# Shaping a minibinder against an Algoriphagus CheY-like receiver domain

The target was a CheY chemotaxis protein or CheY-like receiver domain from Algoriphagus.

Target sequence: MKPHLVKILLIEDNEGDIVLTLDALEEAKLKNEVIVQRDGDAAIKYLESTARENPELLPDLILLDINLPKKNGHEVLEIVKNKEEIKHIPIIILTTSSSEMDIFKAYSEHANCYIIKPIDVHDFLQIVSKIEEFWFSIVKLPKS

Starting binder sequence: MSSEEEERLEEEVEKLEELMEKLAELYEKLIEKYEKFHEEKEDDGEDSEDDDEIERRFLIQLIVVAIQFAIAKKFKKKVKKKLEEVKKKKQ

Modelled complex:
């Protein structure tokens, strides 16, 4: 039985980035279902009510933009990590800014937190030459 | 804005195409390993936290590579659009 449906919570307010992410996931050979929340308060409310009422419907994975309205991504990340019923859900952080580097370091030590750095238009040549370094710097995989 | 800019933009497209090819190859290898892991998991009782970690590791890698591919594709479209603009100025 091949298909494993991956439930993904995308927390993102930028319509262009939402479309980009949804297109990427649709083209993936991995069957998935995406729930979009456009602000941090909506995302936390969704996670809390789902954990309380239908924990089997919790997402398998959270894609989180750190720059959100109302509750920013830092606040969402901290709340999720402090709630027993949802702290197990892996979080992939989407960021466009090097100014958030301290946030990356603080969260990269957790097994359930992974960081993606998008390709900078001005530095795309560096990305080709740094694929291995980029891999180690952005995706921190747990040991088991 | 010269033939130097046109040549630079063409090189940028080639580099982005190379990156996309490498990401696609990595994705295919990952999806193959994930499908094998998932087949083997079909007769497990979810008795191992190691299996849950391995599955999570595959899912994260697949999603990261897919998103990186989409970003590279978007940048390639932007560079190609600028290249067409430069060519039109030269007529």
């Amino acid at each position: 039985m091949k298909p494993h449906l991956v439930k993904i919570l995308l927390i993102e307010d930028n319509e262009g980035d939402i479309v980009l992410t949804l297109d990427a996931l649709e083209e993936a050979k991995l069957k998935n279902e995406v729930i979009v929340q456009r602000d941090g308060d909506a995302a936390i409310k969704y996670l809390e009510s789902t954990a309380r009422e239908n924990p089997e419907l919790l997402p398998d994975l959270i894609l989180l933009d750190i720059n959100l309205p109302k509750k920013n991504g830092h606040e969402v990340l901290e709340i999720v990590k402090n709630k027993e019923e949802i702290k197990h859900i892996p979080i992939i952080i989407l960021t466009t800014s090097s100014s958030e580097m301290d946030i990356f370091k603080a969260y990269s030590e957790h097994a359930n937190c992974y960081i993606i750095k998008p390709i900078d238009v001005h530095d795309f040549l560096q990305i080709v030459s740094k694929i291995e370094e980029f891999w180690f710097s952005i995706v921190k995989l747990p040991k088991s | 804005m010269s033939s130097e800019e046109e040549e630079r933009l063409e090189e940028e497209v080639e580099k982005l195409e190379e990156l996309m090819e490498k990401l696609a190859e990595l994705y295919e290898k990952l999806i193959e390993k994930y499908e094998k892991f998932h087949e083997e998991k079909e007769d497990d009782g979810e008795d191992s936290e190691d299996d849950d970690e391995i599955e999570r590791r595959f899912l994260i890698q697949l999603i990261v590579v897919a998103i990186q591919f989409a970003i590279a594709k978007k940048f390639k479209k932007k560079v190609k659009k600028k290249l067409e603009e430069v060519k039109k100025k030269k007529q």

All structures and changes in binding described here were computed, and none was measured.

## Helix 2 and its flanks

Round 1 made two substitutions in the starting binder: E42H, at a glutamate lying against target M1, and K74V, at a lysine resting on target L20. The pair was predicted to be deleterious. The variant could not be placed with confidence, leaving the cause uncertain, though valine may have been too short to reach L20.

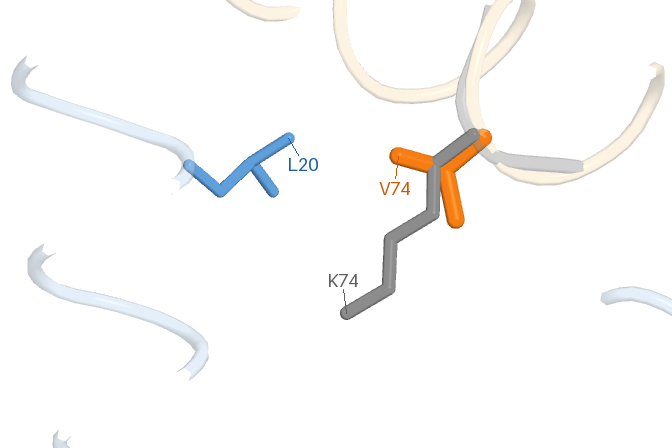
K74V near target L20, with the variant laid onto the earlier pose (old side chain gray, new one orange, target residues blue). Each close-up shows one of several predicted models, with close polar atoms joined by dashes; the description keeps to bonds found in a majority of the models.

Round 2 tried Q68M, in helix 2, where the glutamine only grazed target I119 and F134. This was predicted to be strongly beneficial, and the variant became the reference. The methionine packed against target F124 and W135, and the pose shifted, bringing binder V64 and I67 onto target I115. A flexible, nonpolar chain probably suited this aromatic patch better than an amide, which is costly to bury without hydrogen bonds.

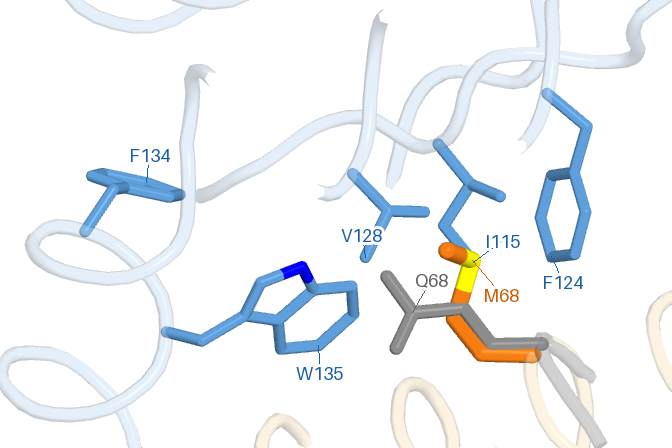
Q68M with target I115, F124, V128, F134 and W135.

Round 3 combined L26V, Q61I and A66W. Binder L26 and A66 had lightly touched target V139 and A24, respectively, while Q61 lay on target I138. The prediction was strongly deleterious. Residue 26 lost contact, the isoleucine met target F134, and the tryptophan spread over target A24, E27 and A28, hydrogen-bonding to the A24 backbone. Its bulk may have forced the accompanying shift in pose, although it was not tested alone.

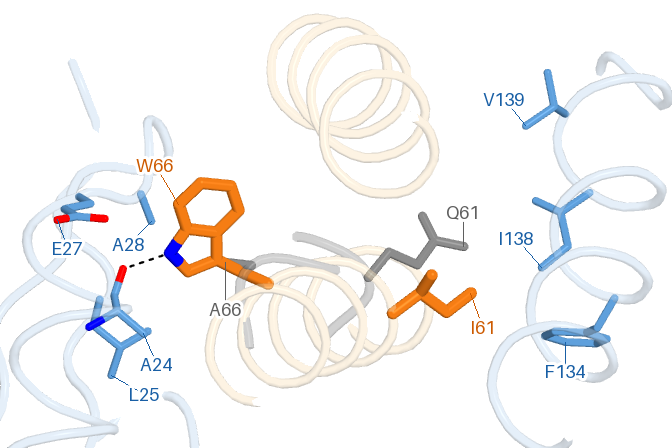
Q61I and A66W with target A24, E27, A28, F134 and I138.

In round 4, K33V replaced a lysine that brushed target L141, and F75Y a phenylalanine nestled against target P118 through V121 and F124. Together they were predicted to be highly deleterious. The pose moved, the valine only skimmed target V139, and the tyrosine found no stable partner. Its hydroxyl may have fitted poorly in the phenylalanine's niche.

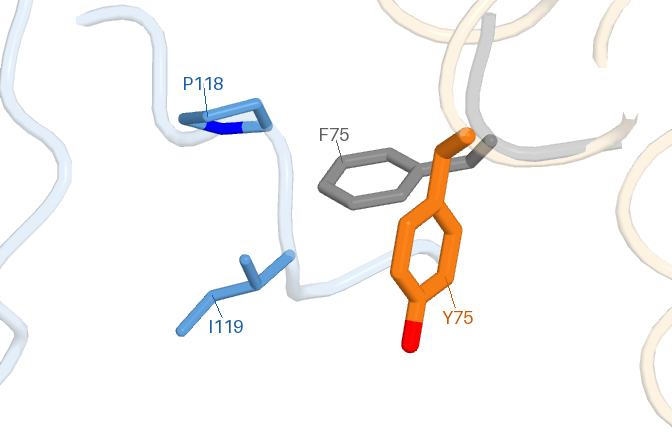
F75Y near target P118 and I119, with the old binder laid onto the new pose.

Round 5 brought E12Q, A70L and I71M. Binder E12 had touched target V121, A70 target L20 and A24, and I71 target P118 and F124. A strongly deleterious effect was predicted. All three kept their partners, and the methionine added target K117, so the contacts offered little explanation. Leucine may have crowded a space suited to alanine.

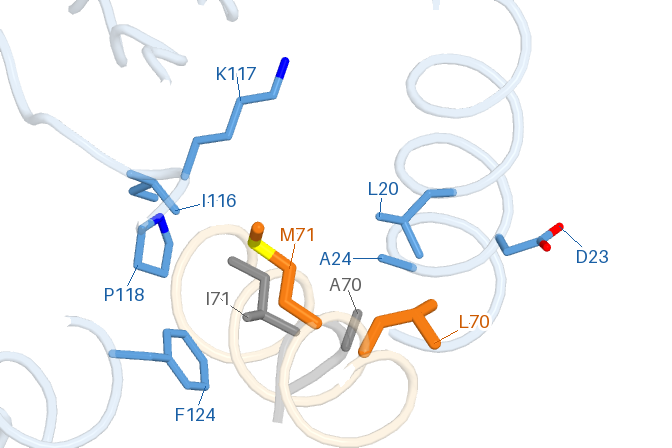
I71M and A70L with target L20, A24, K117, P118 and F124.

## Helix 1 and the rim

Round 6 shortened a binder glutamate that now lay against target K2, with E42D. The substitution was predicted to be neutral, and the reference stayed. The aspartate held no lasting contact, suggesting that this peripheral interaction mattered little.

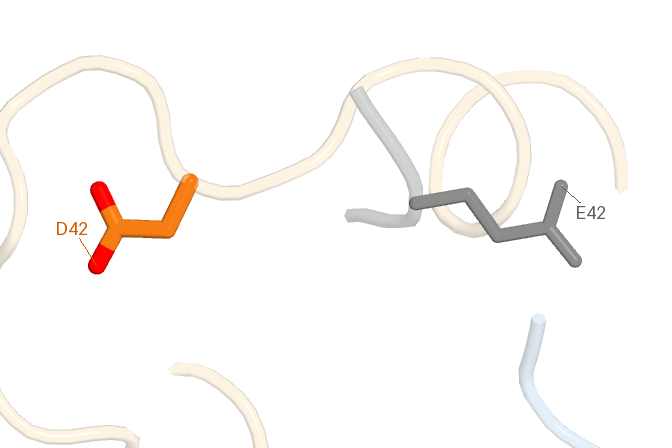
E42D, with the old binder laid onto the new pose and no target residue close enough to draw.

Round 7 paired E28D, at a glutamate salt-bridged to target K29, with E42L, again beside target K2. This too came out neutral in the prediction. The aspartate preserved the bridge, while the leucine lost touch with the target. Such tolerance at position 42 made K74V the likelier cause in round 1.

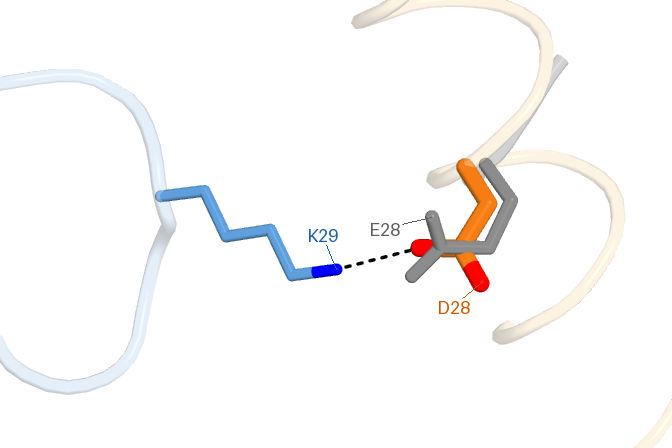
E28D with target K29.

Round 8 tested E12Q alone, at the glutamate touching target V121. It was predicted to be neutral. Glutamine kept the contact, so the charge seemed unnecessary, and suspicion for round 5 fell on A70L, I71M or both.

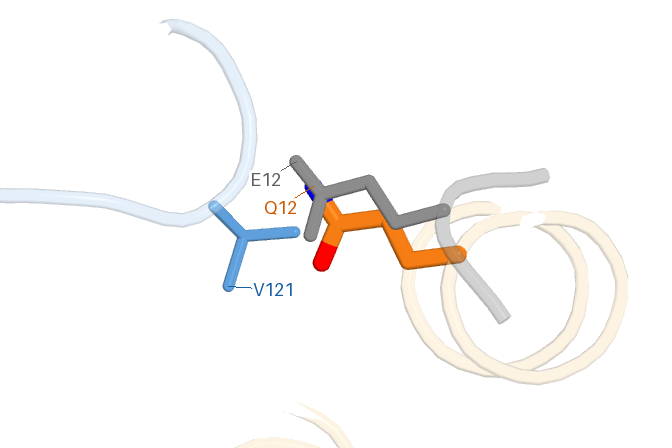
E12Q with target V121.

Round 9 joined K33N and I54Y, at binder residues that skimmed target L141 and P142, respectively. The combination was predicted to be deleterious. The asparagine still grazed L141, the tyrosine made no steady contact, and binder Y34 left target L30. These small differences did not clearly explain the result.

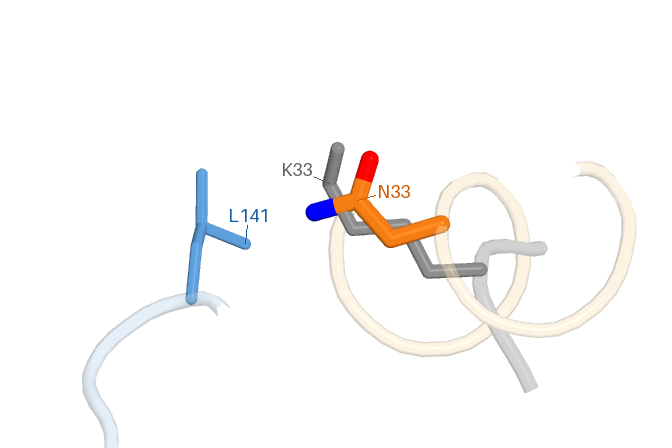
K33N with target L141.

Round 10 made L19I, where the binder's leucine sat on target F124 and V128. The predicted effect was neutral. Isoleucine retained both partners, so this hydrophobic surface apparently accepted either branching pattern.

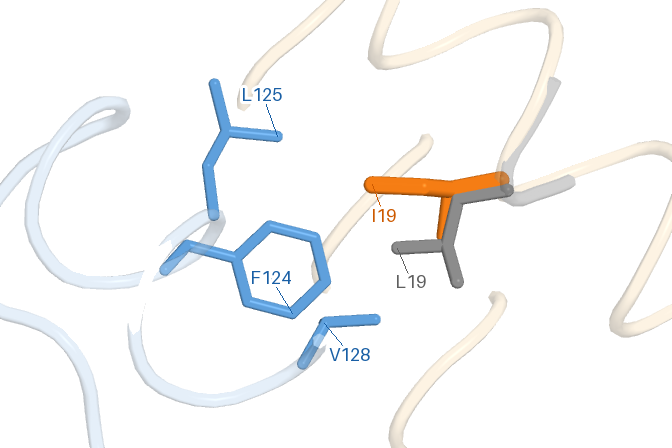
L19I with target F124, L125 and V128.

## The hydrophobic face and its borders

Round 11 introduced E28P, A66V and F75L. Binder E28 had bridged to target K29, A66 had grazed target A24, and F75 had covered target P118 through V121 and F124. The set was predicted to be neutral and was not kept. Proline gave up the bridge, valine packed on target A24, L25 and A28, and leucine retained P118, V121 and F124. Modest nonpolar replacements seemed tolerable at 66 and 75, though gains and losses may have cancelled.

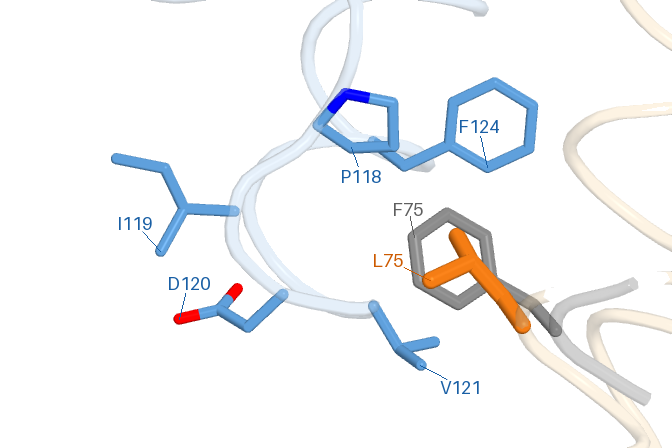
F75L with target P118, I119, D120, V121 and F124.

Round 12 coupled K33E, reversing the binder's charge beside target L141, with L59Y, at a leucine resting on target V6. The pair was predicted to be strongly deleterious. The glutamate brushed target V139 and L141, and the tyrosine reached target H4, V6 and L30. The pose shifted, and binder I63 lost target L63 and I92, so the larger ring may have levered helix 2 away from them. The charge reversal could also have contributed.

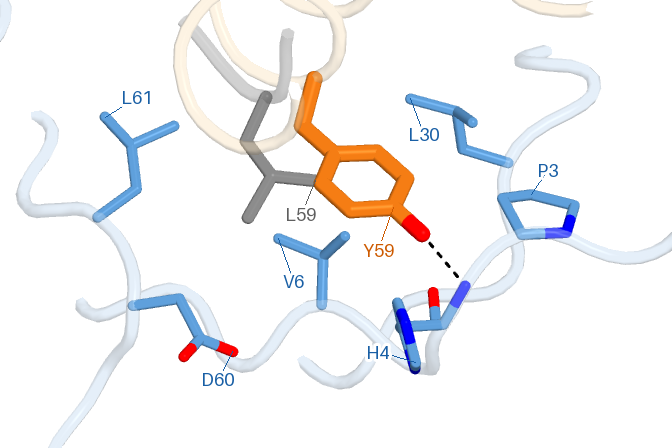
L59Y with target H4, V6, L30, D60 and L61.

Round 13 comprised K22L, E42D and Q61F. Binder K22 had no regular partner, E42 touched target K2, and Q61 lay on target I138. Here the prediction was deleterious. The leucine remained unengaged, the aspartate skimmed K2, and the phenylalanine packed on target W135. Since E42D alone had been neutral, the other two were more suspect, but the contacts did not explain the loss.

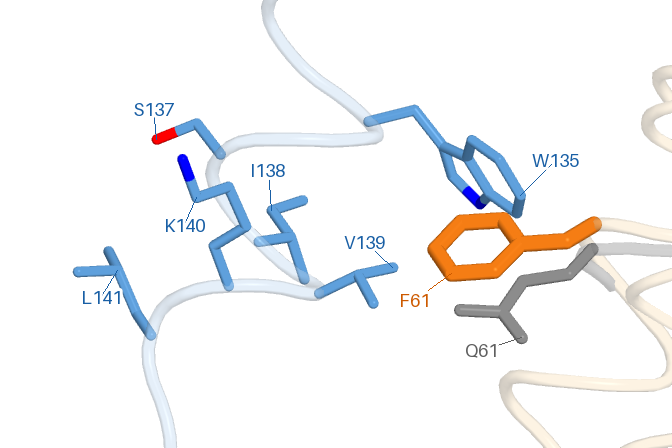
Q61F with target W135, I138, V139 and L141.

Round 14 made F58L, L59I and V64A along helix 2. Binder F58 had touched target L141, L59 target V6, and V64 target I92, I115 and W135. Collectively these were predicted to be neutral, leaving the reference unchanged. Residue 58 lost contact and the alanine lost I92, while the isoleucine added target L30, perhaps compensating.

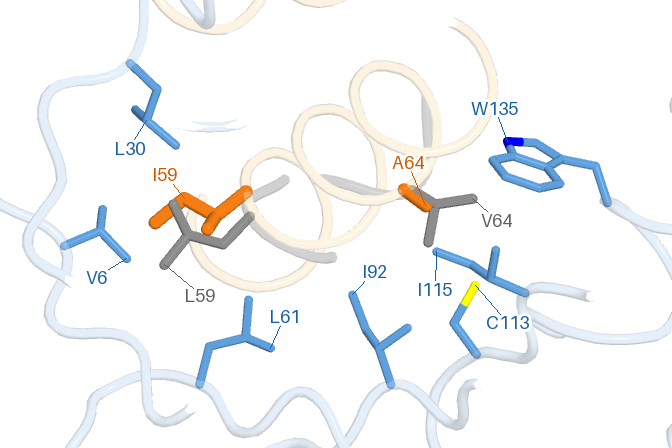
V64A and L59I with target V6, L30, I92, I115 and W135.

Round 15 tried L26K and K33R, at binder residues grazing target V139 and L141, plus I67Y, at an isoleucine against target L63 and I115. A neutral effect was predicted, and none was adopted. Neither basic residue held a contact, whereas the tyrosine reached target L20, T21, L94 and I115. There seemed to be room for a ring, but the wider contact brought this combination no clear gain.

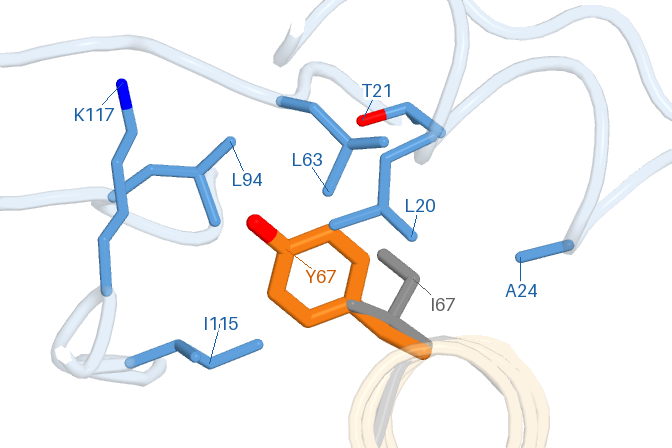
I67Y with target L20, T21, L63, L94 and I115.

In round 16, Y27H replaced a tyrosine that packed on target A28 and K29 and hydrogen-bonded to the K29 backbone, while I71Y replaced the isoleucine on target P118 and F124. The pair was predicted to be beneficial and became the reference. Histidine preserved the old interactions, and the new tyrosine added target L20 to P118 and F124. A ring spanning those surfaces was a plausible reason, though neither substitution was isolated.

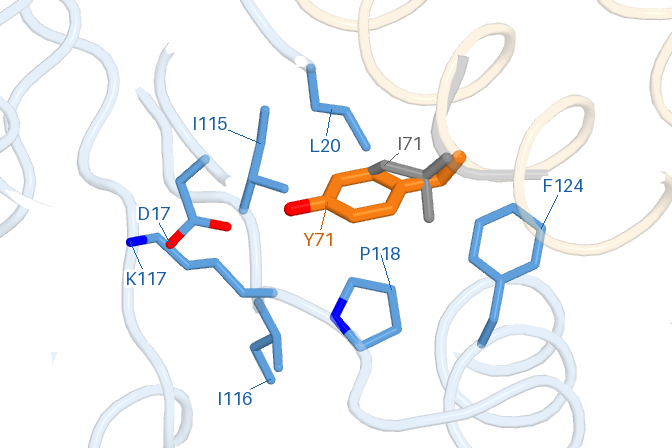
I71Y with target D17, L20, P118 and F124.

Round 17 combined L23Y, E28D and I63V. Binder L23 had packed on target W135, E28 had bridged to target K29, and I63 had sat against target L25, L63 and I92. This set was predicted to be beneficial and was carried forward. The tyrosine traded W135 for a hydrogen bond to target E132, the aspartate kept the bridge, and the valine added target L61. Binder M68 also gained target I131. With E28D part of an earlier neutral pair, the new hydrogen bond or a better-seated helix 2 seemed the likelier explanation.

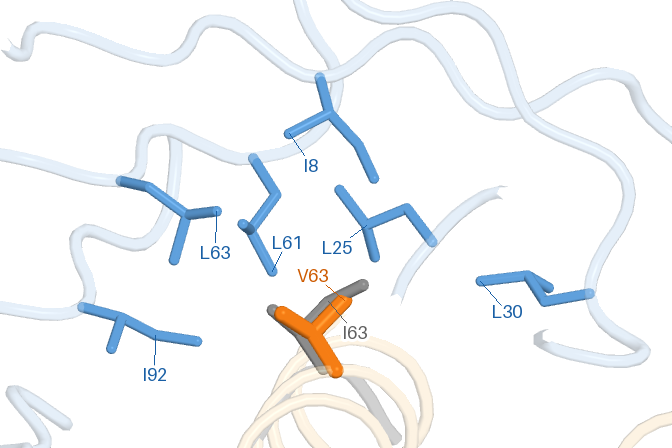
I63V with target L25, L61, L63 and I92.

## What this target wants

The best design came from round 17 and carried L23Y, Y27H, E28D, I63V, Q68M and I71Y. It had a confidently modelled interface and was predicted to bind far better than the start.

Final binder sequence: MSSEEEERLEEEVEKLEELMEKYAELHDKLIEKYEKFHEEKEDDGEDSEDDDEIERRFLIQLVVVAIMFAYAKKFKKKVKKKLEEVKKKKQ

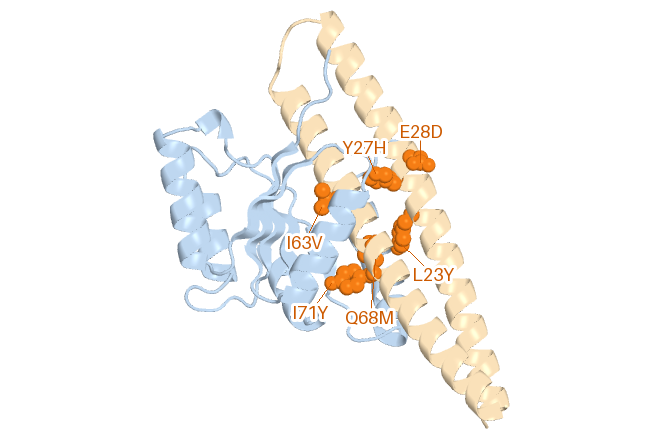
The final complex, with the target pale blue, the binder pale orange and side chains differing from the start as orange spheres.

The predictions favored a largely nonpolar face on binder helix 2. The clearest case was methionine at 68, which ended up against target F124, V128 and I131. Aliphatic residues at binder 59, 60, 63 and 67 covered target V6, L25, L61, L63, I92 and I115. Tyrosine at 71 spanned target L20 and P118, and phenylalanine at 75, or perhaps leucine, fitted beside target V121 and F124.

On helix 1, the favored design laid leucines 16 and 19 on target F124 and used polar groups at the edges. Binder K22 and Y23 met target E132, while H27 and D28 met target K29. Positions 12 and 42 tolerated the conservative changes tested alone.

The predictions cautioned against large side chains at binder 59, 66 and 70, tyrosine at 75, valine at 74, hydrophobic replacements for Q61, and losing the positive charge at 33. Each warning came from combined substitutions and remained tentative. Extra contacts alone were a poor guide, particularly when a bulkier residue came with a shifted pose.